Scientist: The target is a CooT family nickel-binding protein from a Candidatus Bathyarchaeota archaeon.

Target sequence: MCLLKVYVEEDAGRRLVARDIVFISKEGESIKLKGIEFEEKTLMNVDVFSIDALNSVLILKKRNES

Starting binder: DESSERLRRIKKLVAIILALMIMNGIDEEKEFEKLFEKVLKSRSKEDIRKFIRFLRKIEEKFDDPLAKELFRELISLLEEML

Folding the sequences together gives this model.
Amino acid sequence: MCLLKVYVEEDAGRRLVARDIVFISKEGESIKLKGIEFEEKTLMNVDVFSIDALNSVLILKKRNES
Amino acid sequence: DESSERLRRIKKLVAIILALMIMNGIDEEKEFEKLFEKVLKSRSKEDIRKFIRFLRKIEEKFDDPLAKELFRELISLLEEML
């Protein structure tokens, strides 16, 4: 069992942006990620798109302008 | 060892459940993080029981049986620490 990997969905495929994530929070239009060593990463203008619990994969997707 | 593996499974489930909470518009992830951090730091039975009570409350907001199973698995692992 692996800790959570986080990708951003892009036109050419998925880009790995973080791994070993334990904490996830939404702050406005941003997603904040926090790892096991308390490292933080904030991704702007993204939403949670899907979660694969079996493979421990989170997919984020850029918010569309609308 | 078995205690390390249990903690690793707990951390995995925590991340998945937080993602599900965000997807379902349940904006309690900061309180979730606060309570789980206390469990990690203190390992006290009081903090573990408080976190379990919180998890049961959040689980009630989900209708999806698969999501509920993840909550129950996390609670079961935490109960092994009591």

Colleague: All structures and binding changes here are a model's predictions, not measurements.

Scientist: Is the I22→R/E37→Q candidate predicted to hold the target more tightly?

Colleague: Seemingly not; its grip loosens greatly, and no reliable complex emerges. The binder's I22, in helix 1, rests against target I24, S25, K26 and V48, where a charged arginine may fit poorly. But glutamine also removes binder E37's salt bridge to target K34, so either swap could be responsible.

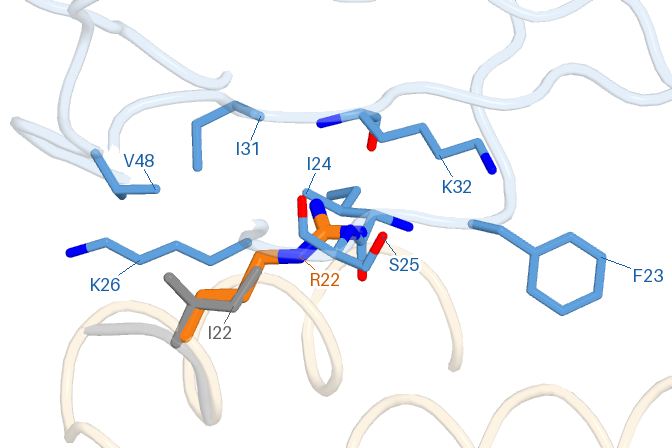
I22→R overlaid on the earlier pose near target I24, S25, K26 and V48, with the old side chain gray, the new orange and the target blue. These views use one predicted model apiece and draw its polar contacts as dashes; some don't hold up in repeat predictions, and the text doesn't count them.

Scientist: Should I expect K12→N/E29→F to leave binding intact, or change it?

Colleague: Expect a large change for the worse, with no dependable pose. In the template, our best design so far, K12 hydrogen-bonds to target S56, and helix 2's E29 to the backbone of target K26. Asparagine may fall short, and phenylalanine's ring cannot replace that bond.

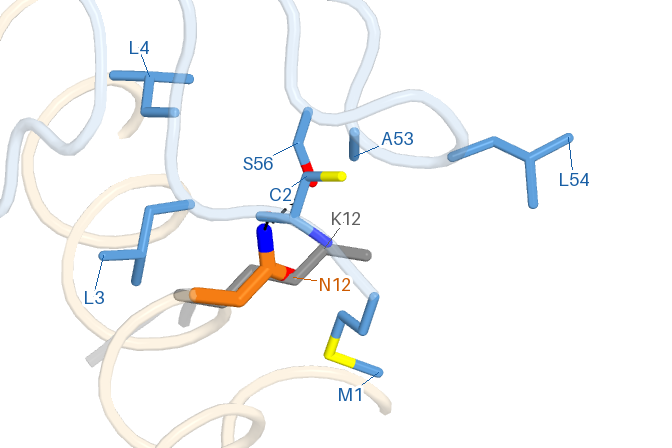
K12→N near target M1 and S56.

Scientist: Is V14→A/E29→K a stronger or weaker predicted binder than the template?

Colleague: Much weaker, and its placement is uncertain. Binder V14 only grazes target V22, so I suspect the other swap, which puts a positive charge near target K26, though neither is tested alone.

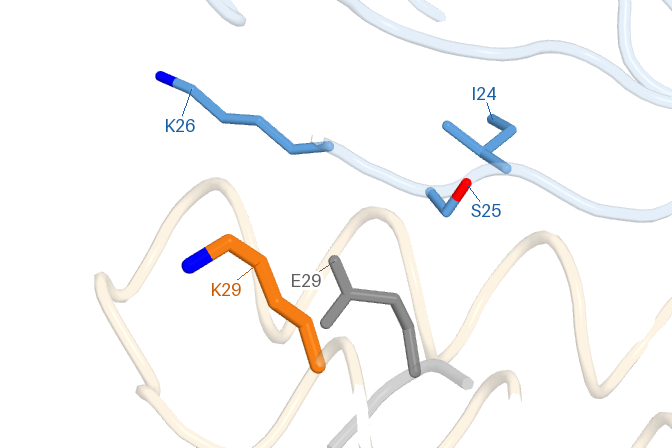
E29→K beside target I24, S25 and K26.

Scientist: Does R9→Q/A19→N grip more tightly in the model?

Colleague: Apparently far less, with no convincing arrangement. Binder R9 just brushes target M1, while binder A19 faces the target's hydrophobic I24, V48, I51 and L58. A larger, polar group may be unwelcome there.

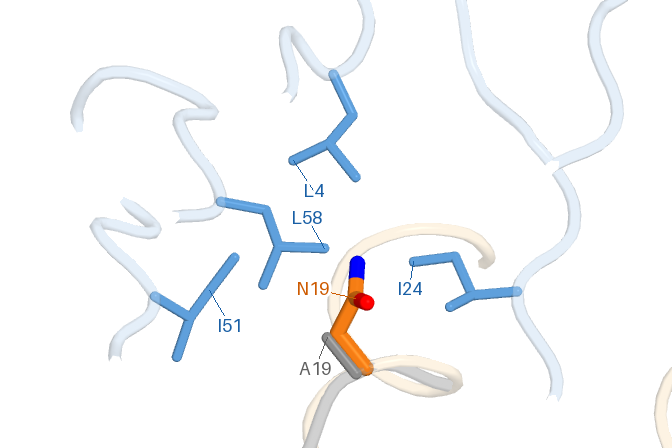
A19→N overlaid on the earlier pose near target I24, I51 and L58.

Scientist: Should I expect A19→L alone to change binding?

Colleague: Yes, sharply for the worse; the model cannot settle on a complex. Leucine matches that patch's chemistry, so size is the likelier problem, as it may be for asparagine.

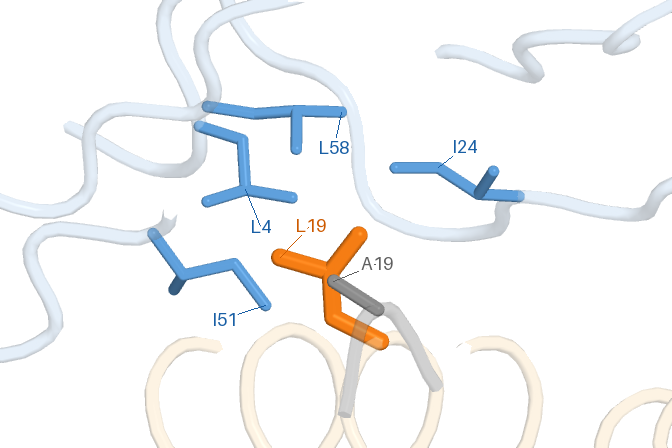
A19→L among target L4, I24, I51 and L58.

Scientist: Is K12→F/E29→L predicted to be stronger or weaker?

Colleague: Far weaker, without a trustworthy pose. Neither hydrophobic side chain can reproduce the template's hydrogen bonds to target S56 and K26, a plausible cost I cannot divide between them.

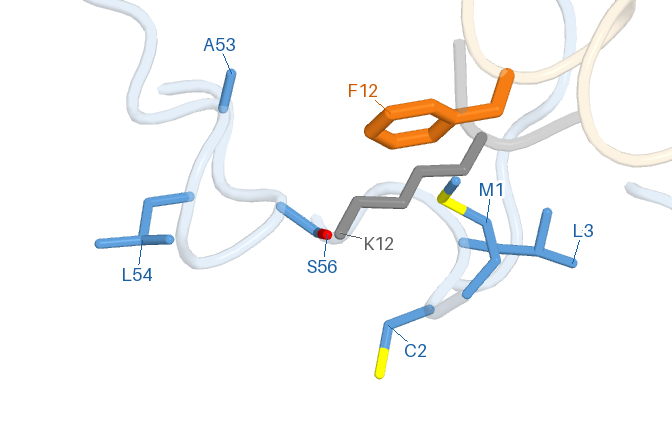
K12→F near target M1, L54 and S56.

Scientist: Does M23→Y tighten the predicted hold?

Colleague: Seemingly not; it loosens drastically, leaving the pose unresolved. The binder's flexible M23 lies against target V48 and I51. A rigid ring may be hard to accommodate in this template, but the contacts don't establish why.

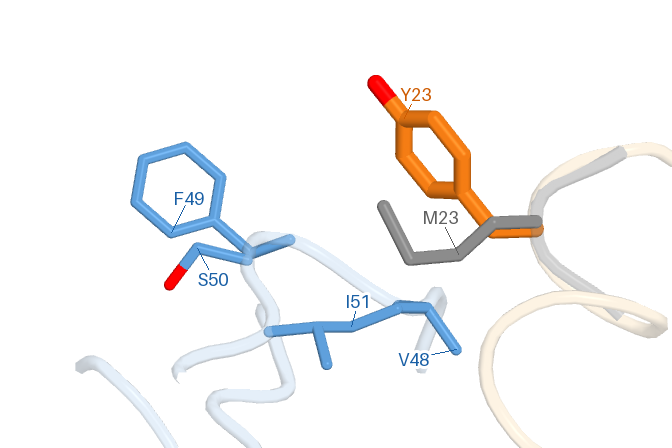
M23→Y beside target V48 and I51.

Scientist: Should I expect A15→L/I22→V to leave binding intact?

Colleague: No, expect a steep decline and no clear docking position. Binder A15 nestles against target L4 and V22, where leucine could crowd. Valine at 22 offers less reach toward target I24 and V48. Either might matter.

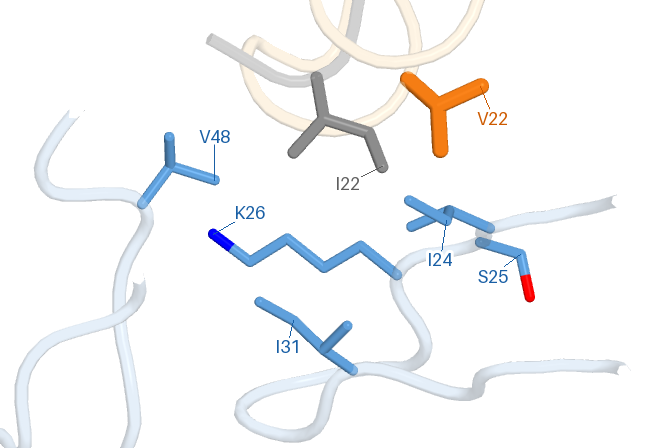
I22→V near target I24, S25, K26 and V48.

Scientist: How does D1→S/K11→M compare in predicted strength?

Colleague: It is stronger and becomes the template. Binder K11 touches target V22, whereas methionine also reaches L3 and I36, plausibly because a long, uncharged chain suits that greasy patch. Binder M23 gains target S50, while binder R8 eases off target M1. Position 1 makes no lasting contact, so methionine is the likelier contributor, though it isn't isolated.

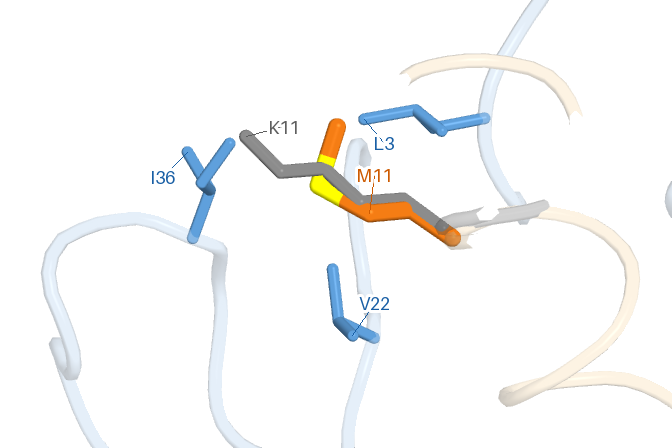
K11→M against target L3, V22 and I36.

Scientist: Is M23→F/E33→D predicted to hold on more tightly?

Colleague: No, much more loosely. Phenylalanine keeps target V48 and I51 but loses S50. The shorter aspartate, in helix 2, still touches target F23 but loses the salt bridge to K34, as does binder E37. Those lost charge pairs may explain part of the drop.

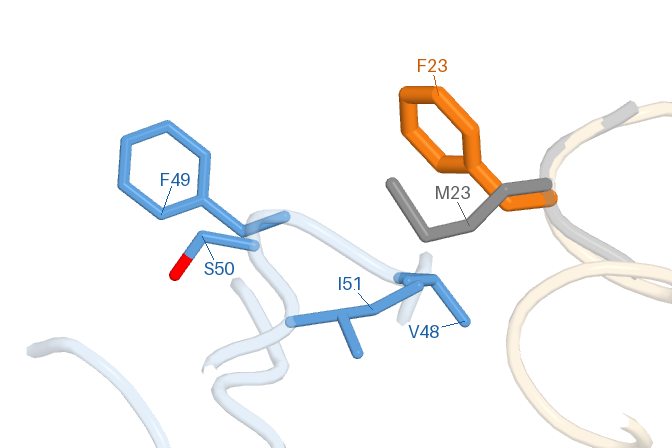
M23→F near target V48, S50 and I51.

Scientist: Should I expect M11→V to make a difference?

Colleague: Yes, for the worse. Valine retains target L3 and V22 but misses I36, and binder E37's salt bridge to target K34 disappears. Length seems to matter here alongside hydrophobicity.

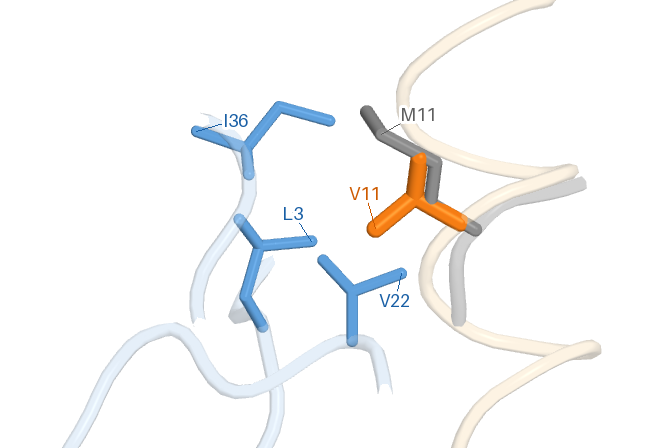
M11→V near target L3, V22 and I36.

Scientist: Is M11→R/L18→R modelled as stronger or weaker?

Colleague: Weaker by a wide margin, with no credible pose. Binder M11 covers a hydrophobic patch and binder L18 leans on target F23. Burying charge at either site is probably costly.

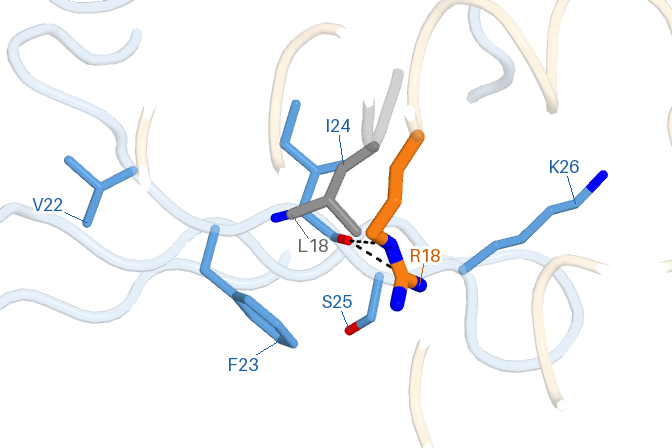
L18→R near target V22, F23 and I24.

Scientist: Does R8→G/E33→Q improve the computed grip?

Colleague: Seemingly not; it slackens greatly. Glutamine stays against target F23 but cannot form a salt bridge with K34, and binder K30 packs less against target E27. Position 8 skims target M1 and L3 either way, though glycine could also destabilize helix 1.

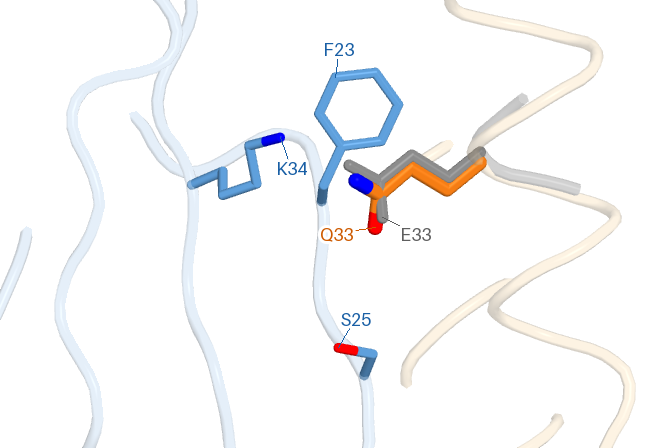
E33→Q beside target F23 and K34.

Scientist: Should I expect L18→I/L40→Y to preserve binding or alter it?

Colleague: Expect it to stay about the same, so the template stands. Isoleucine keeps target F23 and adds I24, while binder position 40 remains marginal. Binder V14 gains target V22 and F23, but binder K12 loses its bond to target S56, and binder I22 loses target S25 and K26. These may cancel out.

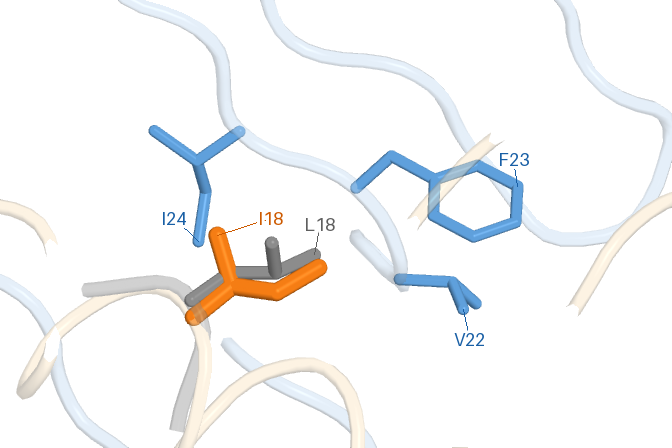
L18→I near target V22, F23 and I24.

Scientist: Is K30→R/F36→L stronger or weaker in the predictions?

Colleague: Much weaker. Despite keeping the charge, arginine loses the salt bridge to target E27. Leucine still meets target F23, but binder E37 slips off that ring and binder M11 off target I36. These conservative swaps may shift the whole fit.

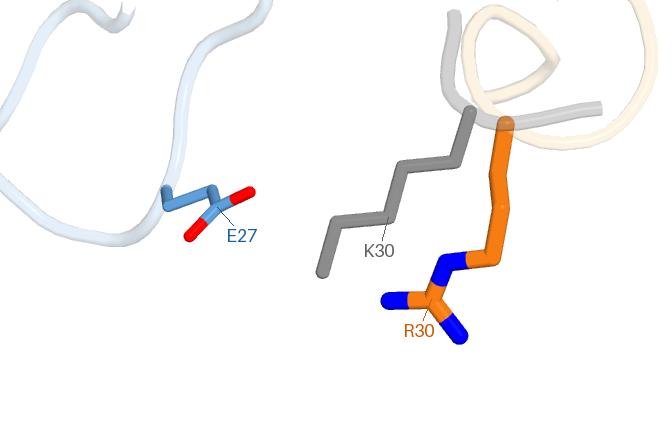
K30→R near target E27.

Scientist: On the current template, is M23→Y predicted to hold more tightly?

Colleague: Seemingly yes, and it is carried forward. Tyrosine keeps target V48 while losing S50 and I51. Binder A19 settles onto target L58, and binder K12 loses its bond to target S56. The contacts don't readily explain the gain. This same swap fares very badly without D1→S/K11→M, so its effect evidently depends on the background.

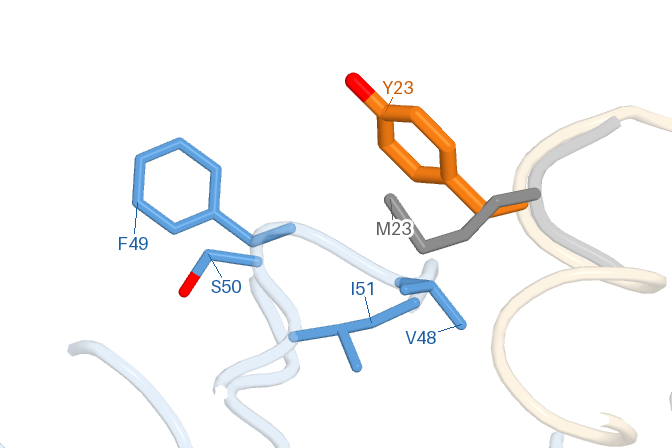
M23→Y near target V48, S50 and I51.

Scientist: Should I expect K12→R/E37→S to change binding?

Colleague: Yes, for the better, giving a new template. Lysine only rests against target S56. Arginine, with more hydrogen-bond donors, bonds to S56 and the backbone of target A53 and L54, and lies against M1. Binder R8 also bonds to target M1's backbone. That network may outweigh serine giving up packing on target F23 and F38, and binder I16 leaving target I51, though the swaps aren't separated.

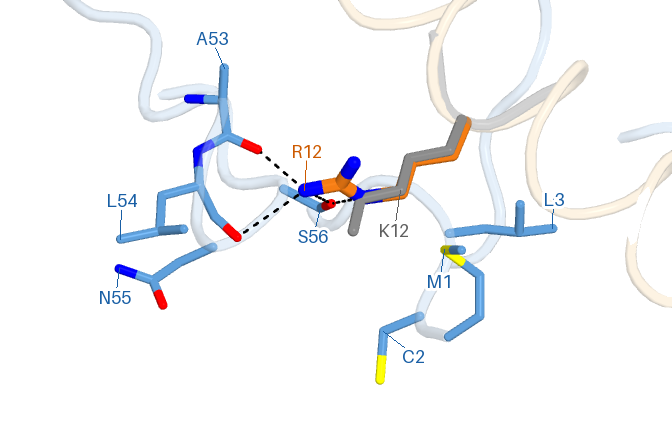
K12→R near target M1, A53, L54 and S56.

Scientist: Is L20→Y a stronger or weaker predicted binder?

Colleague: Neither; it is about on par, and the template keeps leucine. Both side chains lie against target I51, so the ring appears tolerated without adding much.

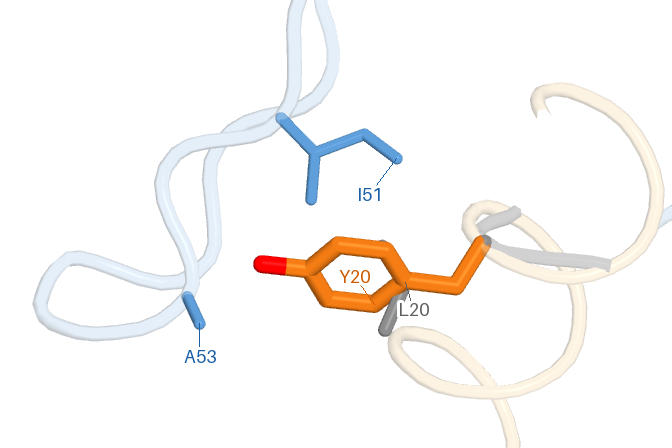
L20→Y beside target I51 and A53.

Scientist: Which candidate is best overall?

Colleague: The one combining D1→S/K11→M/K12→R/M23→Y/E37→S. It has a confidently modelled interface and is predicted to bind far better than the start.

Final binder: SESSERLRRIMRLVAIILALMIYNGIDEEKEFEKLFSKVLKSRSKEDIRKFIRFLRKIEEKFDDPLAKELFRELISLLEEML

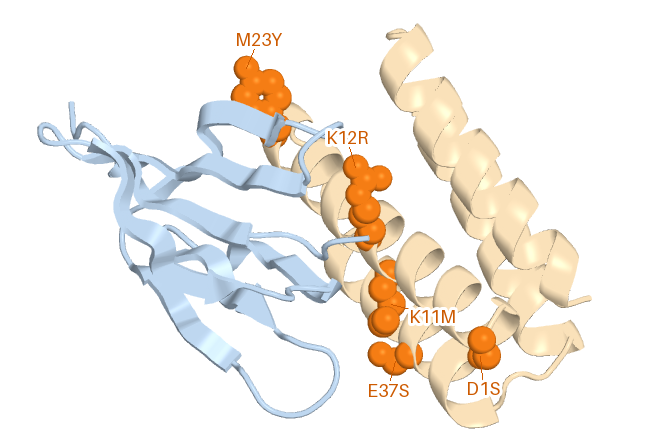
The final complex, with the target pale blue, the binder pale orange and side chains that differ from the start as orange spheres.

Scientist: So what does this target want from a binder?

Colleague: The predictions favor a closely fitted hydrophobic face on helix 1. That means a long, uncharged side chain at 11 for target L3, V22 and I36, small alanine at 19 and probably 15, and nonpolar residues at 18, 20 and 22. Tyrosine at 23 suits target V48 and I51, but only in a suitable background.

Around that face, they favor arginine at 12 for the target's A53 to S56 stretch. On helix 2, they favor keeping E29 for the backbone of target K26, K30 for target E27, E33 for target K34, and F36 against target F23. They argue against enlarging position 19, shortening 11, adding charge to the hydrophobic face or disturbing those polar pairings, although much of this evidence comes from paired swaps.